# A nanobody against an Actinomadura DUF3024 protein

The surface this nanobody covers is a set of strands bearing aromatic and aliphatic side chains, bordered by loops and a helix. It belongs to a DUF3024 domain-containing protein from an unclassified Actinomadura. All structures and binding outcomes here are computed predictions, not assay results.

Target sequence: MTCGVWTRRTVVGATAVRLRVRTRLGRAVAMRNLRLLEVALIRKGWRCLWFHTPQPRLWVYAGSGAREVGTLVTVRAVRGGWCYYRSSAGLRRPVASCGDVGVAAELLDAHLKARLFPGTFPG

Starting nanobody: QVQLVESGGGLVQAGGSLRLSCAASRSIGRLVIMGWYRQAPGKQRELVADITEEGDAYYADSVKGRFTIARDNAKNTAYLQMNSLKPEDTAVYYCNALYDEDIPLNLWGQGTQVTVSS

Structure prediction before any mutation:
């Protein structure tokens, strides 16, 4: 539910293990939510590529050629539901609840525009 | 600047074997996934096989049991062993590598031709 405020270090021990196990067992939930996000991102003009193993991941990018830049999006279990996460330098960053696909797409769109095309789009 | 260099393609008779190699020209960042895609004339590029840093491999149904992917993490190199080749495997094979950097980077090689004659 509150993906943006989870980083208070109150999720430790058994709860963290249970969430990791739920994520691992939630491949179907991840696939479904990533497909919904994919549709929203394509409508915003992004391209997507799937990586399927060991868990589904969505590569979201712009451009063409031999070098693609973008972000890798995953779905993980949290307290109260499921959230989209993006990867950066080995870290997972929360984006939004999977129940809010439109919000997730807006935030990823803004993030990608700011990182990939600085100064081109109003912030 | 990192580039992917594929090698090992060529012409082979049906039933034969080839081994593709893909090496990064320099090591940068964390190389999370390596793999091969292929594209025959007039068709879309399709996944053949990929492998994670941890060794988890995935194969397209059309190549399962005939192709084997492996990687050497120390050399940032992946290998695709292609056995029991069929004319339908004829395509340009492209190496692909995903790096986990501050801005994640997905790289494609130039491609290597594999031609399987009957």
């Amino acid at each position: 539910m509150t993906c943006g405020v989870w980083t208070r270090r109150t999720v430790v021990g058994a709860t963290a293990v249970r969430l990791r196990v739920r994520t691992r067992l939630g491949r179907a939930v991840a696939m479904r939510n990533l497909r919904l996000l994919e549709v929203a991102l394509i409508r915003k003009g992004w391209r997507c590529l799937w990586f399927h193993t060991p868990q589904p991941r969505l590569w979201v990018y712009a451009g063409s050629g031999a070098r693609e830049v973008g972000t890798l999006v995953t779905v993980r279990a949290v307290r109260g539901g499921w959230c989209y996460y993006r990867s950066s330098a080995g870290l997972r960053r929360p984006v939004a609840s999977c129940g809010d696909v439109g919000v997730a797409a807006e935030l990823l769109d803004a993030h990608l525009k700011a990182r990939l095309f600085p100064g081109t789009f109003p912030g | 600047q990192v580039q992917l260099v594929e090698s090992g393609g060529g012409l082979v008779q049906a039933g034969g074997s080839l081994r593709l190699s893909c090496a990064a020209s320099r090591s940068i960042g964390r190389l999370v996934i390596m793999g091969w895609y292929r594209q025959a004339p007039g068709k879309q590029r399709e996944l053949v096989a990929d492998i994670t840093e941890e060794g988890d491999a995935y194969y397209a149904d059309s190549v399962k049991g005939r192709f084997t992917i492996a990687r050497d993490n120390a050399k940032n190199t992946a290998y695709l062993q292609m056995n029991s080749l069929k004319p339908e495997d004829t395509a340009v094979y492209y190496c692909n590598a995903l790096y986990d950097e501050d801005i994640p980077l997905n790289l494609w090689g130039q491609g290597t031709q594999v031609t399987v004659s009957s």

Numbering is sequential along each chain, not by an antibody scheme. Each step swaps nanobody residues in the parent sequence, the best design so far.

## CDR2 and the end of CDR3

Step 1. What happens if tyrosine 58 goes to arginine?

Result: The variant is predicted to bind far worse. In the parent, this CDR2 ring rests on the target's Thr53, while with arginine no reliable complex emerges. A flexible, charged chain may be a poor substitute for a flat packing surface.

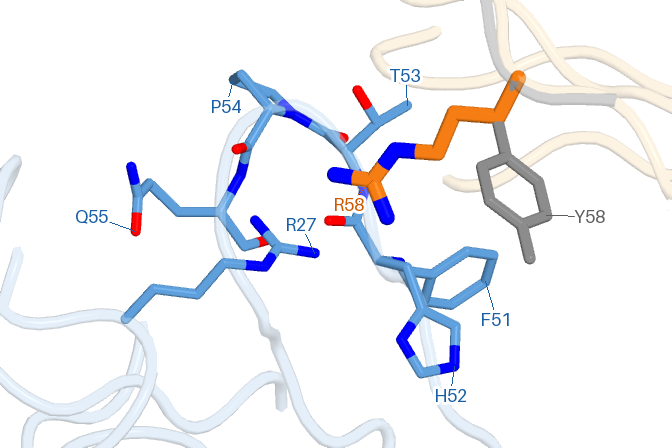
Tyrosine 58 to arginine, overlaid on the parent's pose near target His52, Thr53 and Pro54, with the old side chain gray, the new one orange and target residues blue. Dashes in these pictures mark polar contacts in a single prediction; the text follows the consensus of the predictions, so the two can differ.

Step 2. How does asparagine 106 to alanine fare?

Result: A large predicted loss. This CDR3 asparagine lies against the target's Trp59 and hydrogen-bonds to its Glu68 through both backbone and side chain. Alanine leaves the binding arrangement uncertain, plausibly because it lacks the amide.

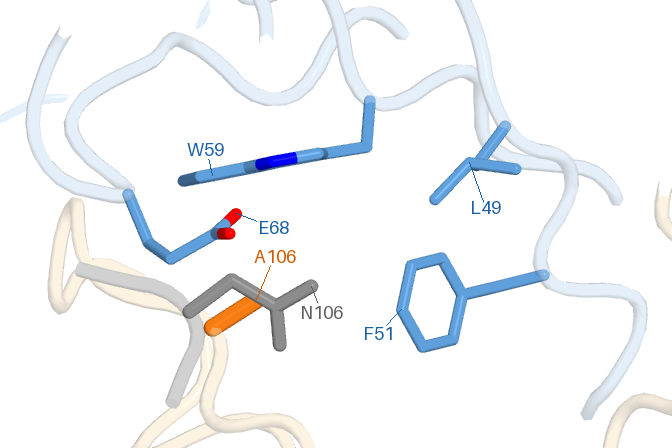
Asparagine 106 to alanine, beside target Trp59 and Glu68.

Step 3. What about aspartate 56 to glutamate, in CDR2?

Result: The swap is predicted to be tolerated, with essentially no change. Aspartate only grazes the target's Thr53 and Pro54, whereas the longer glutamate packs against Pro54. Neither this nor new contacts elsewhere bring a benefit, so the parent stays.

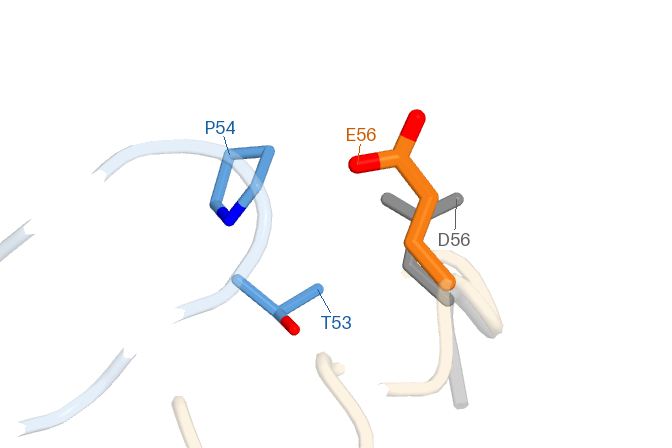
Aspartate 56 to glutamate, beside target Thr53 and Pro54.

Step 4. What follows from asparagine 106 to aspartate?

Result: The calculation strongly disfavors it and cannot settle on a pose. Aspartate has nearly the same shape, but it replaces a hydrogen-bond donor with a negative charge, which the target's Glu68 would likely repel.

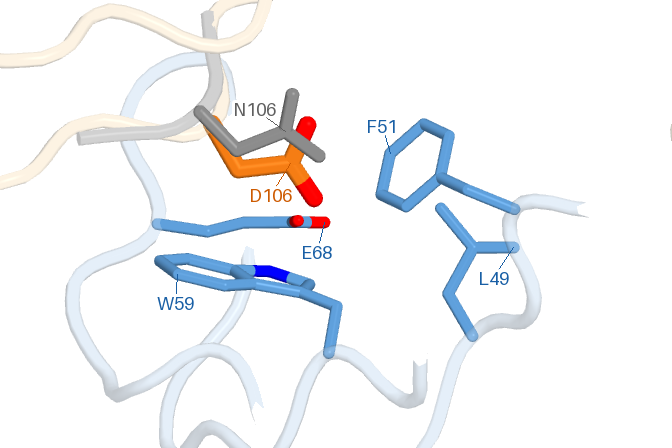
Asparagine 106 to aspartate, overlaid on the parent's pose near target Trp59 and Glu68.

## CDR3 across the target's loop and strands

Step 5. What if aspartate 50 goes to serine and aspartate 102 to phenylalanine?

Result: The pair is predicted to be severely damaging, and no dependable complex is found. In the parent, Asp50 of CDR2 only brushes the target's Phe51 and Thr53. Asp102 of CDR3 forms a salt bridge with target Arg115 and backbone hydrogen bonds to that residue and Ser88. Removing its charge is a plausible cause, but the swaps cannot be separated.

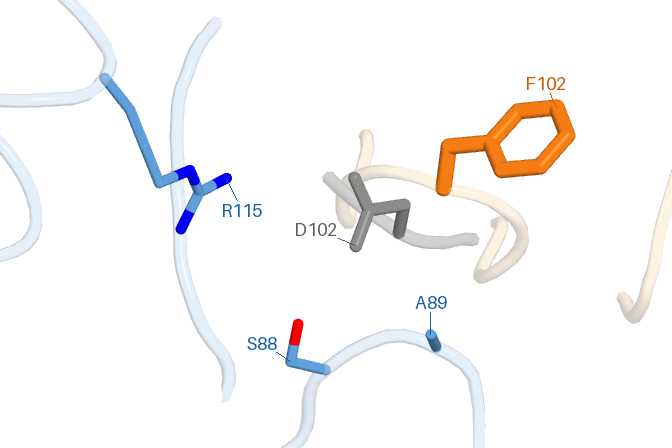
Aspartate 102 to phenylalanine, beside target Ser88, Ala89 and Arg115.

Step 6. How does aspartate 100 to serine compare?

Result: It is predicted to bind worse. The CDR3 aspartate hydrogen-bonds to the backbone of the target's Ala89 and Gly90, and the variant's placement is unresolved. Serine is shorter and uncharged, so it probably holds that loop less well.

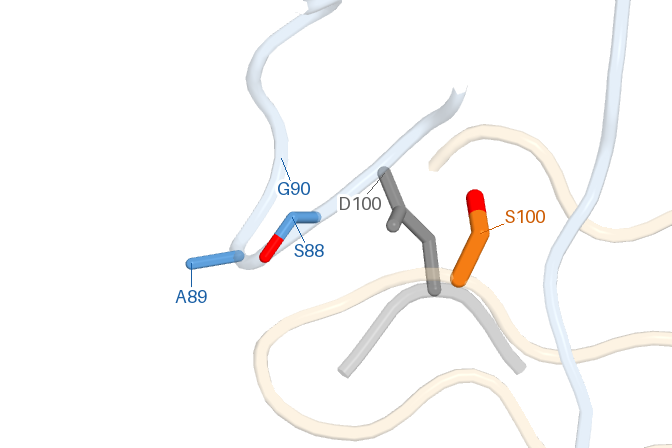
Aspartate 100 to serine, beside target Ser88, Ala89 and Gly90.

Step 7. And asparagine 106 to tryptophan?

Result: Another large predicted loss, with no trustworthy pose. Tryptophan can donate a hydrogen bond, but it may be too bulky beside the target's Trp59 and Glu68. Smaller, acidic and larger replacements all lose ground, suggesting that the site needs a compact, neutral amide.

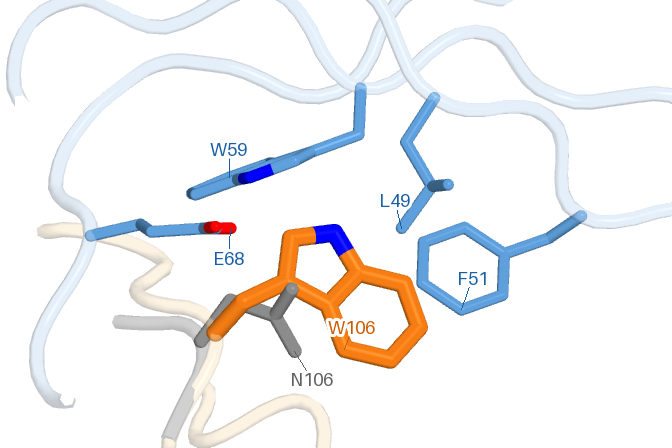
Asparagine 106 to tryptophan, overlaid on the parent's pose near target Phe51, Trp59 and Glu68.

Step 8. What does proline 104 to alanine do in CDR3?

Result: The calculation disfavors it. Alanine keeps proline's contact with the target's Trp59 and adds a backbone hydrogen bond to its Gly70. Binder Ile103 gains packing, while binder Gln1 leaves target Arg67. These contacts do not explain the loss, but proline's rigidity may help shape the loop.

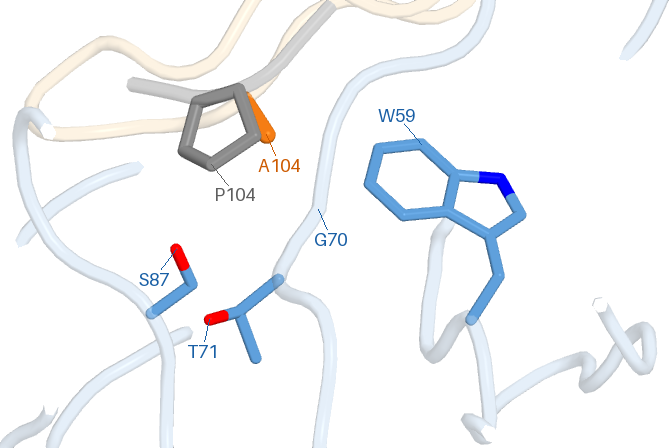
Proline 104 to alanine, beside target Trp59 and Gly70.

Step 9. What comes of tyrosine 58 to glycine with asparagine 106 to glycine?

Result: Predicted binding is far worse, and the model cannot place the nanobody reliably. Gone are the ring that covers target Thr53 and the amide that meets target Trp59 and Glu68. Either deletion could be responsible.

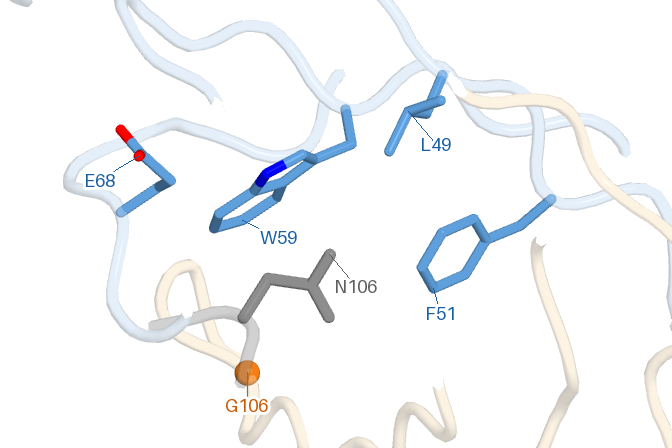
Asparagine 106 to glycine, beside target Trp59 and Glu68.

## The aromatic patch and the neighboring helix

Step 10. How does leucine 98 to isoleucine fare?

Result: A predicted gain, and this becomes the parent sequence. Both CDR3 side chains pack against the target's Phe51, Trp59 and Leu72. Elsewhere, binder Ile33 reaches target Arg57, binder Asp56 meets target Pro54, and binder Pro104 gains a backbone hydrogen bond with target Gly70. Isoleucine branches closer to the backbone, which may seat the loop better on this hydrophobic patch.

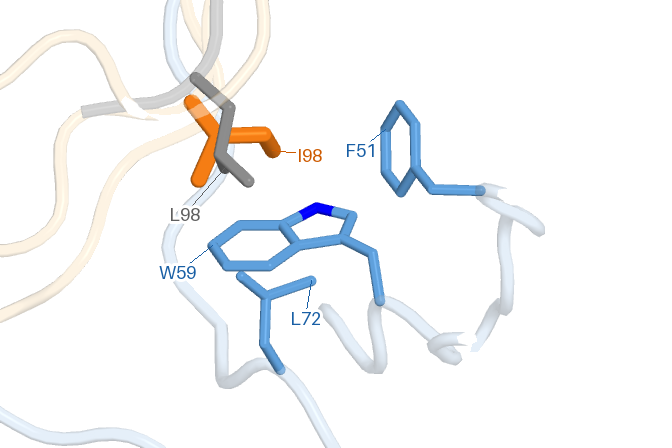
Leucine 98 to isoleucine, beside target Phe51, Trp59 and Leu72.

Step 11. What about isoleucine 103 to glutamate?

Result: The swap is predicted to be advantageous and is carried forward. In this parent, the CDR3 isoleucine hardly reaches the target's Val69 and Arg115. Glutamate packs against Arg115, forms a salt bridge with target Arg86 and hydrogen-bonds to target Ser88. Nearby backbone bonds rearrange, and the one to target Gly70 disappears. An acid seems better suited to this arginine-rich edge.

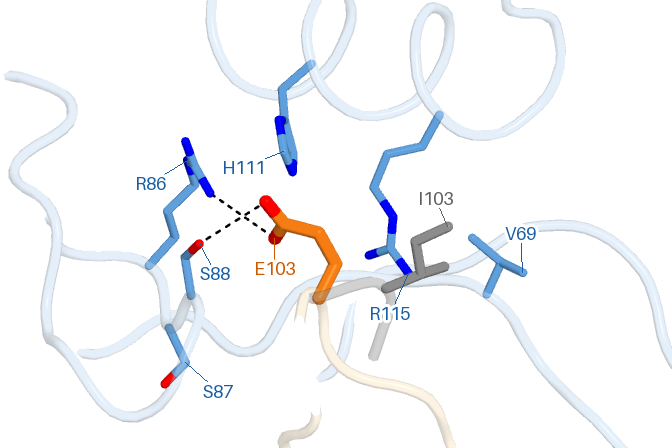
Isoleucine 103 to glutamate, beside target Arg86, Ser88 and Arg115.

## The target's loop around Thr53

Step 12. What if aspartate 56 goes to isoleucine and tyrosine 58 to phenylalanine?

Result: Together they are predicted to bind far worse. Isoleucine keeps the packing on target Pro54 and adds a backbone hydrogen bond to target Thr53. Phenylalanine, like tyrosine, covers target His52 and Thr53. The contacts offer no explanation, and the lost charge cannot be separated from the lost hydroxyl.

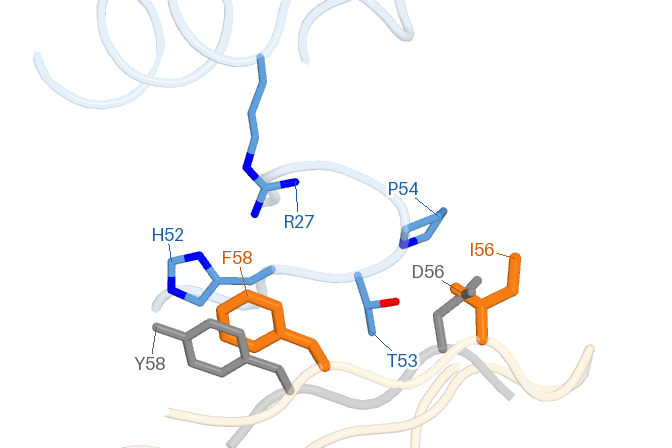
Tyrosine 58 to phenylalanine and aspartate 56 to isoleucine, beside target His52, Thr53 and Pro54.

Step 13. How does tyrosine 58 to arginine fare in the current parent?

Result: It is again heavily disfavored by the calculation. The parent's tyrosine lies against target His52 and Thr53, and arginine yields no credible complex. The CDR3 gains evidently do not make this residue dispensable.

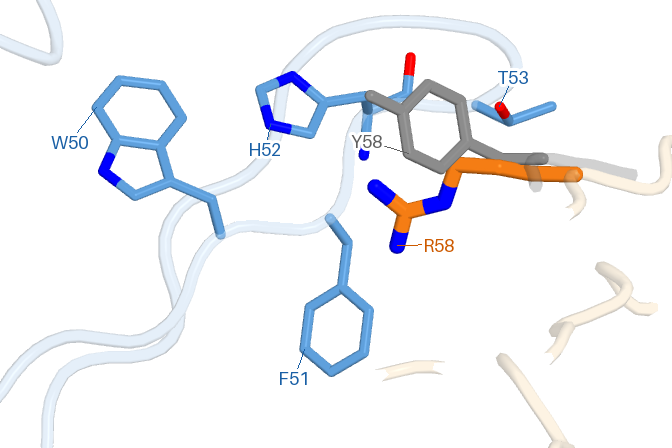
Tyrosine 58 to arginine, beside target Phe51, His52 and Thr53.

Step 14. And tyrosine 58 to arginine with isoleucine 98 back to leucine?

Result: A large predicted loss. Arginine touches target His52 but no longer Thr53. Leucine keeps target Phe51 and Trp59 and adds Leu72, which isoleucine does not reach in this parent. Binder Asp56 leaves target Pro54, and binder Glu103 loses its salt bridge. Arginine alone already causes a large drop, so leucine's share is unclear.

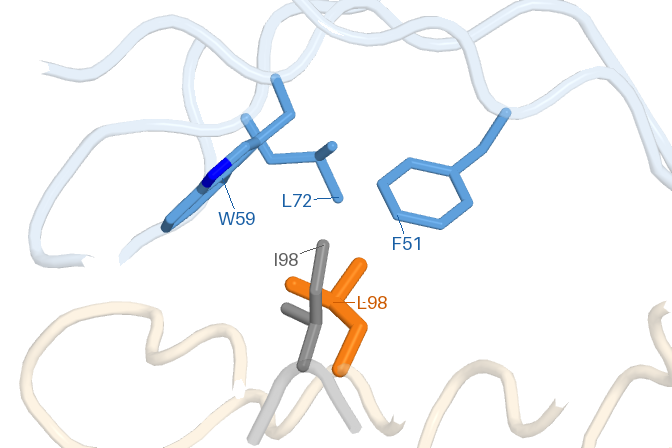
Isoleucine 98 to leucine, beside target Phe51, Trp59 and Leu72.

## The middle of CDR3

Step 15. What follows from proline 104 to valine?

Result: The swap is predicted to be highly damaging, leaving the pose undetermined. Proline now packs against target Trp59 and Ser87, and its backbone hydrogen-bonds to target Arg115. Valine is similar in size but, like alanine, lacks the ring that presumably restrains the loop.

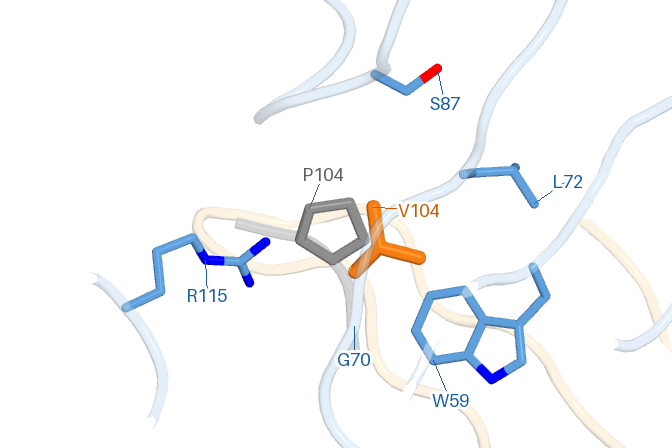
Proline 104 to valine, beside target Trp59, Ser87 and Arg115.

Step 16. What comes of alanine 57 to threonine with glutamate 101 to serine?

Result: The calculation favors the pair, and both are kept. In CDR2, threonine only skims target Thr53, as alanine does. Serine makes a backbone hydrogen bond with target Ala89, which glutamate scarcely contacts in the parent, while binder Asp102 gives up its own bond to that residue. Binder Asp100 gains a hydrogen bond to target Ser87, and binder Gln1 returns to target Arg67. Binder Glu103 loses its bonds to target Arg86 and Ser88, so these appear dispensable here. Neither swap can be credited alone.

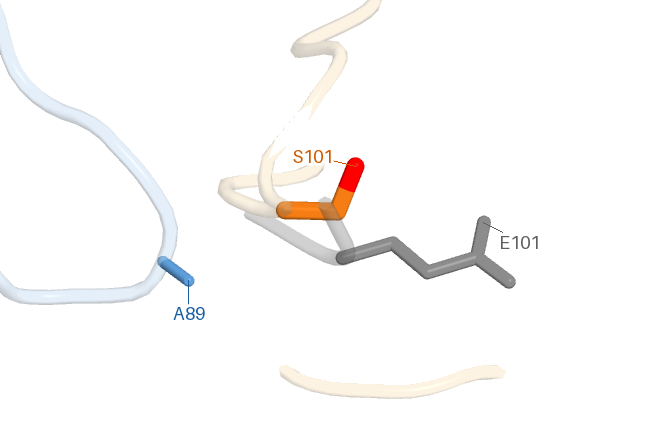
Glutamate 101 to serine, beside target Ala89.

## What this target wants

The best design overall carries Thr57, Ile98, Ser101 and Glu103. It is predicted to bind far better than the start, with a confidently modelled interface.

Final nanobody: QVQLVESGGGLVQAGGSLRLSCAASRSIGRLVIMGWYRQAPGKQRELVADITEEGDTYYADSVKGRFTIARDNAKNTAYLQMNSLKPEDTAVYYCNAIYDSDEPLNLWGQGTQVTVSS

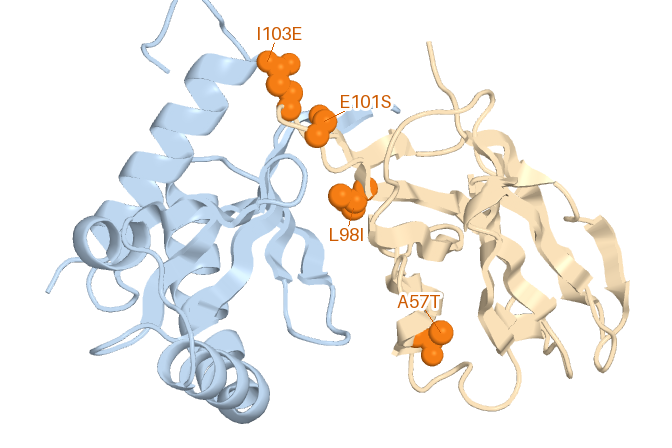
The final complex, with the target pale blue, the nanobody pale orange and side chains that differ from the start as orange spheres.

On the target's strands, the predictions favor binder Ile98 against Phe51 and Trp59, a rigid Pro104 against Trp59, and the neutral amide of Asn106 beside Glu68. The binder's framework Trp108 also engages target Ala66 and Glu68, though it is never varied.

At the edges, they favor binder Tyr58 on target His52 and Thr53, and binder Asp100 bonding to the target backbone at Ala89 and Gly90. Glutamate is preferred to isoleucine at binder position 103, although its salt bridge does not persist. Either acid is tolerated at 56, while Thr57 and Ser101 are supported only as a pair.

The predictions argue against arginine at binder position 58, shortening Asp100, and replacing Pro104 or Asn106, even with a side chain of similar size.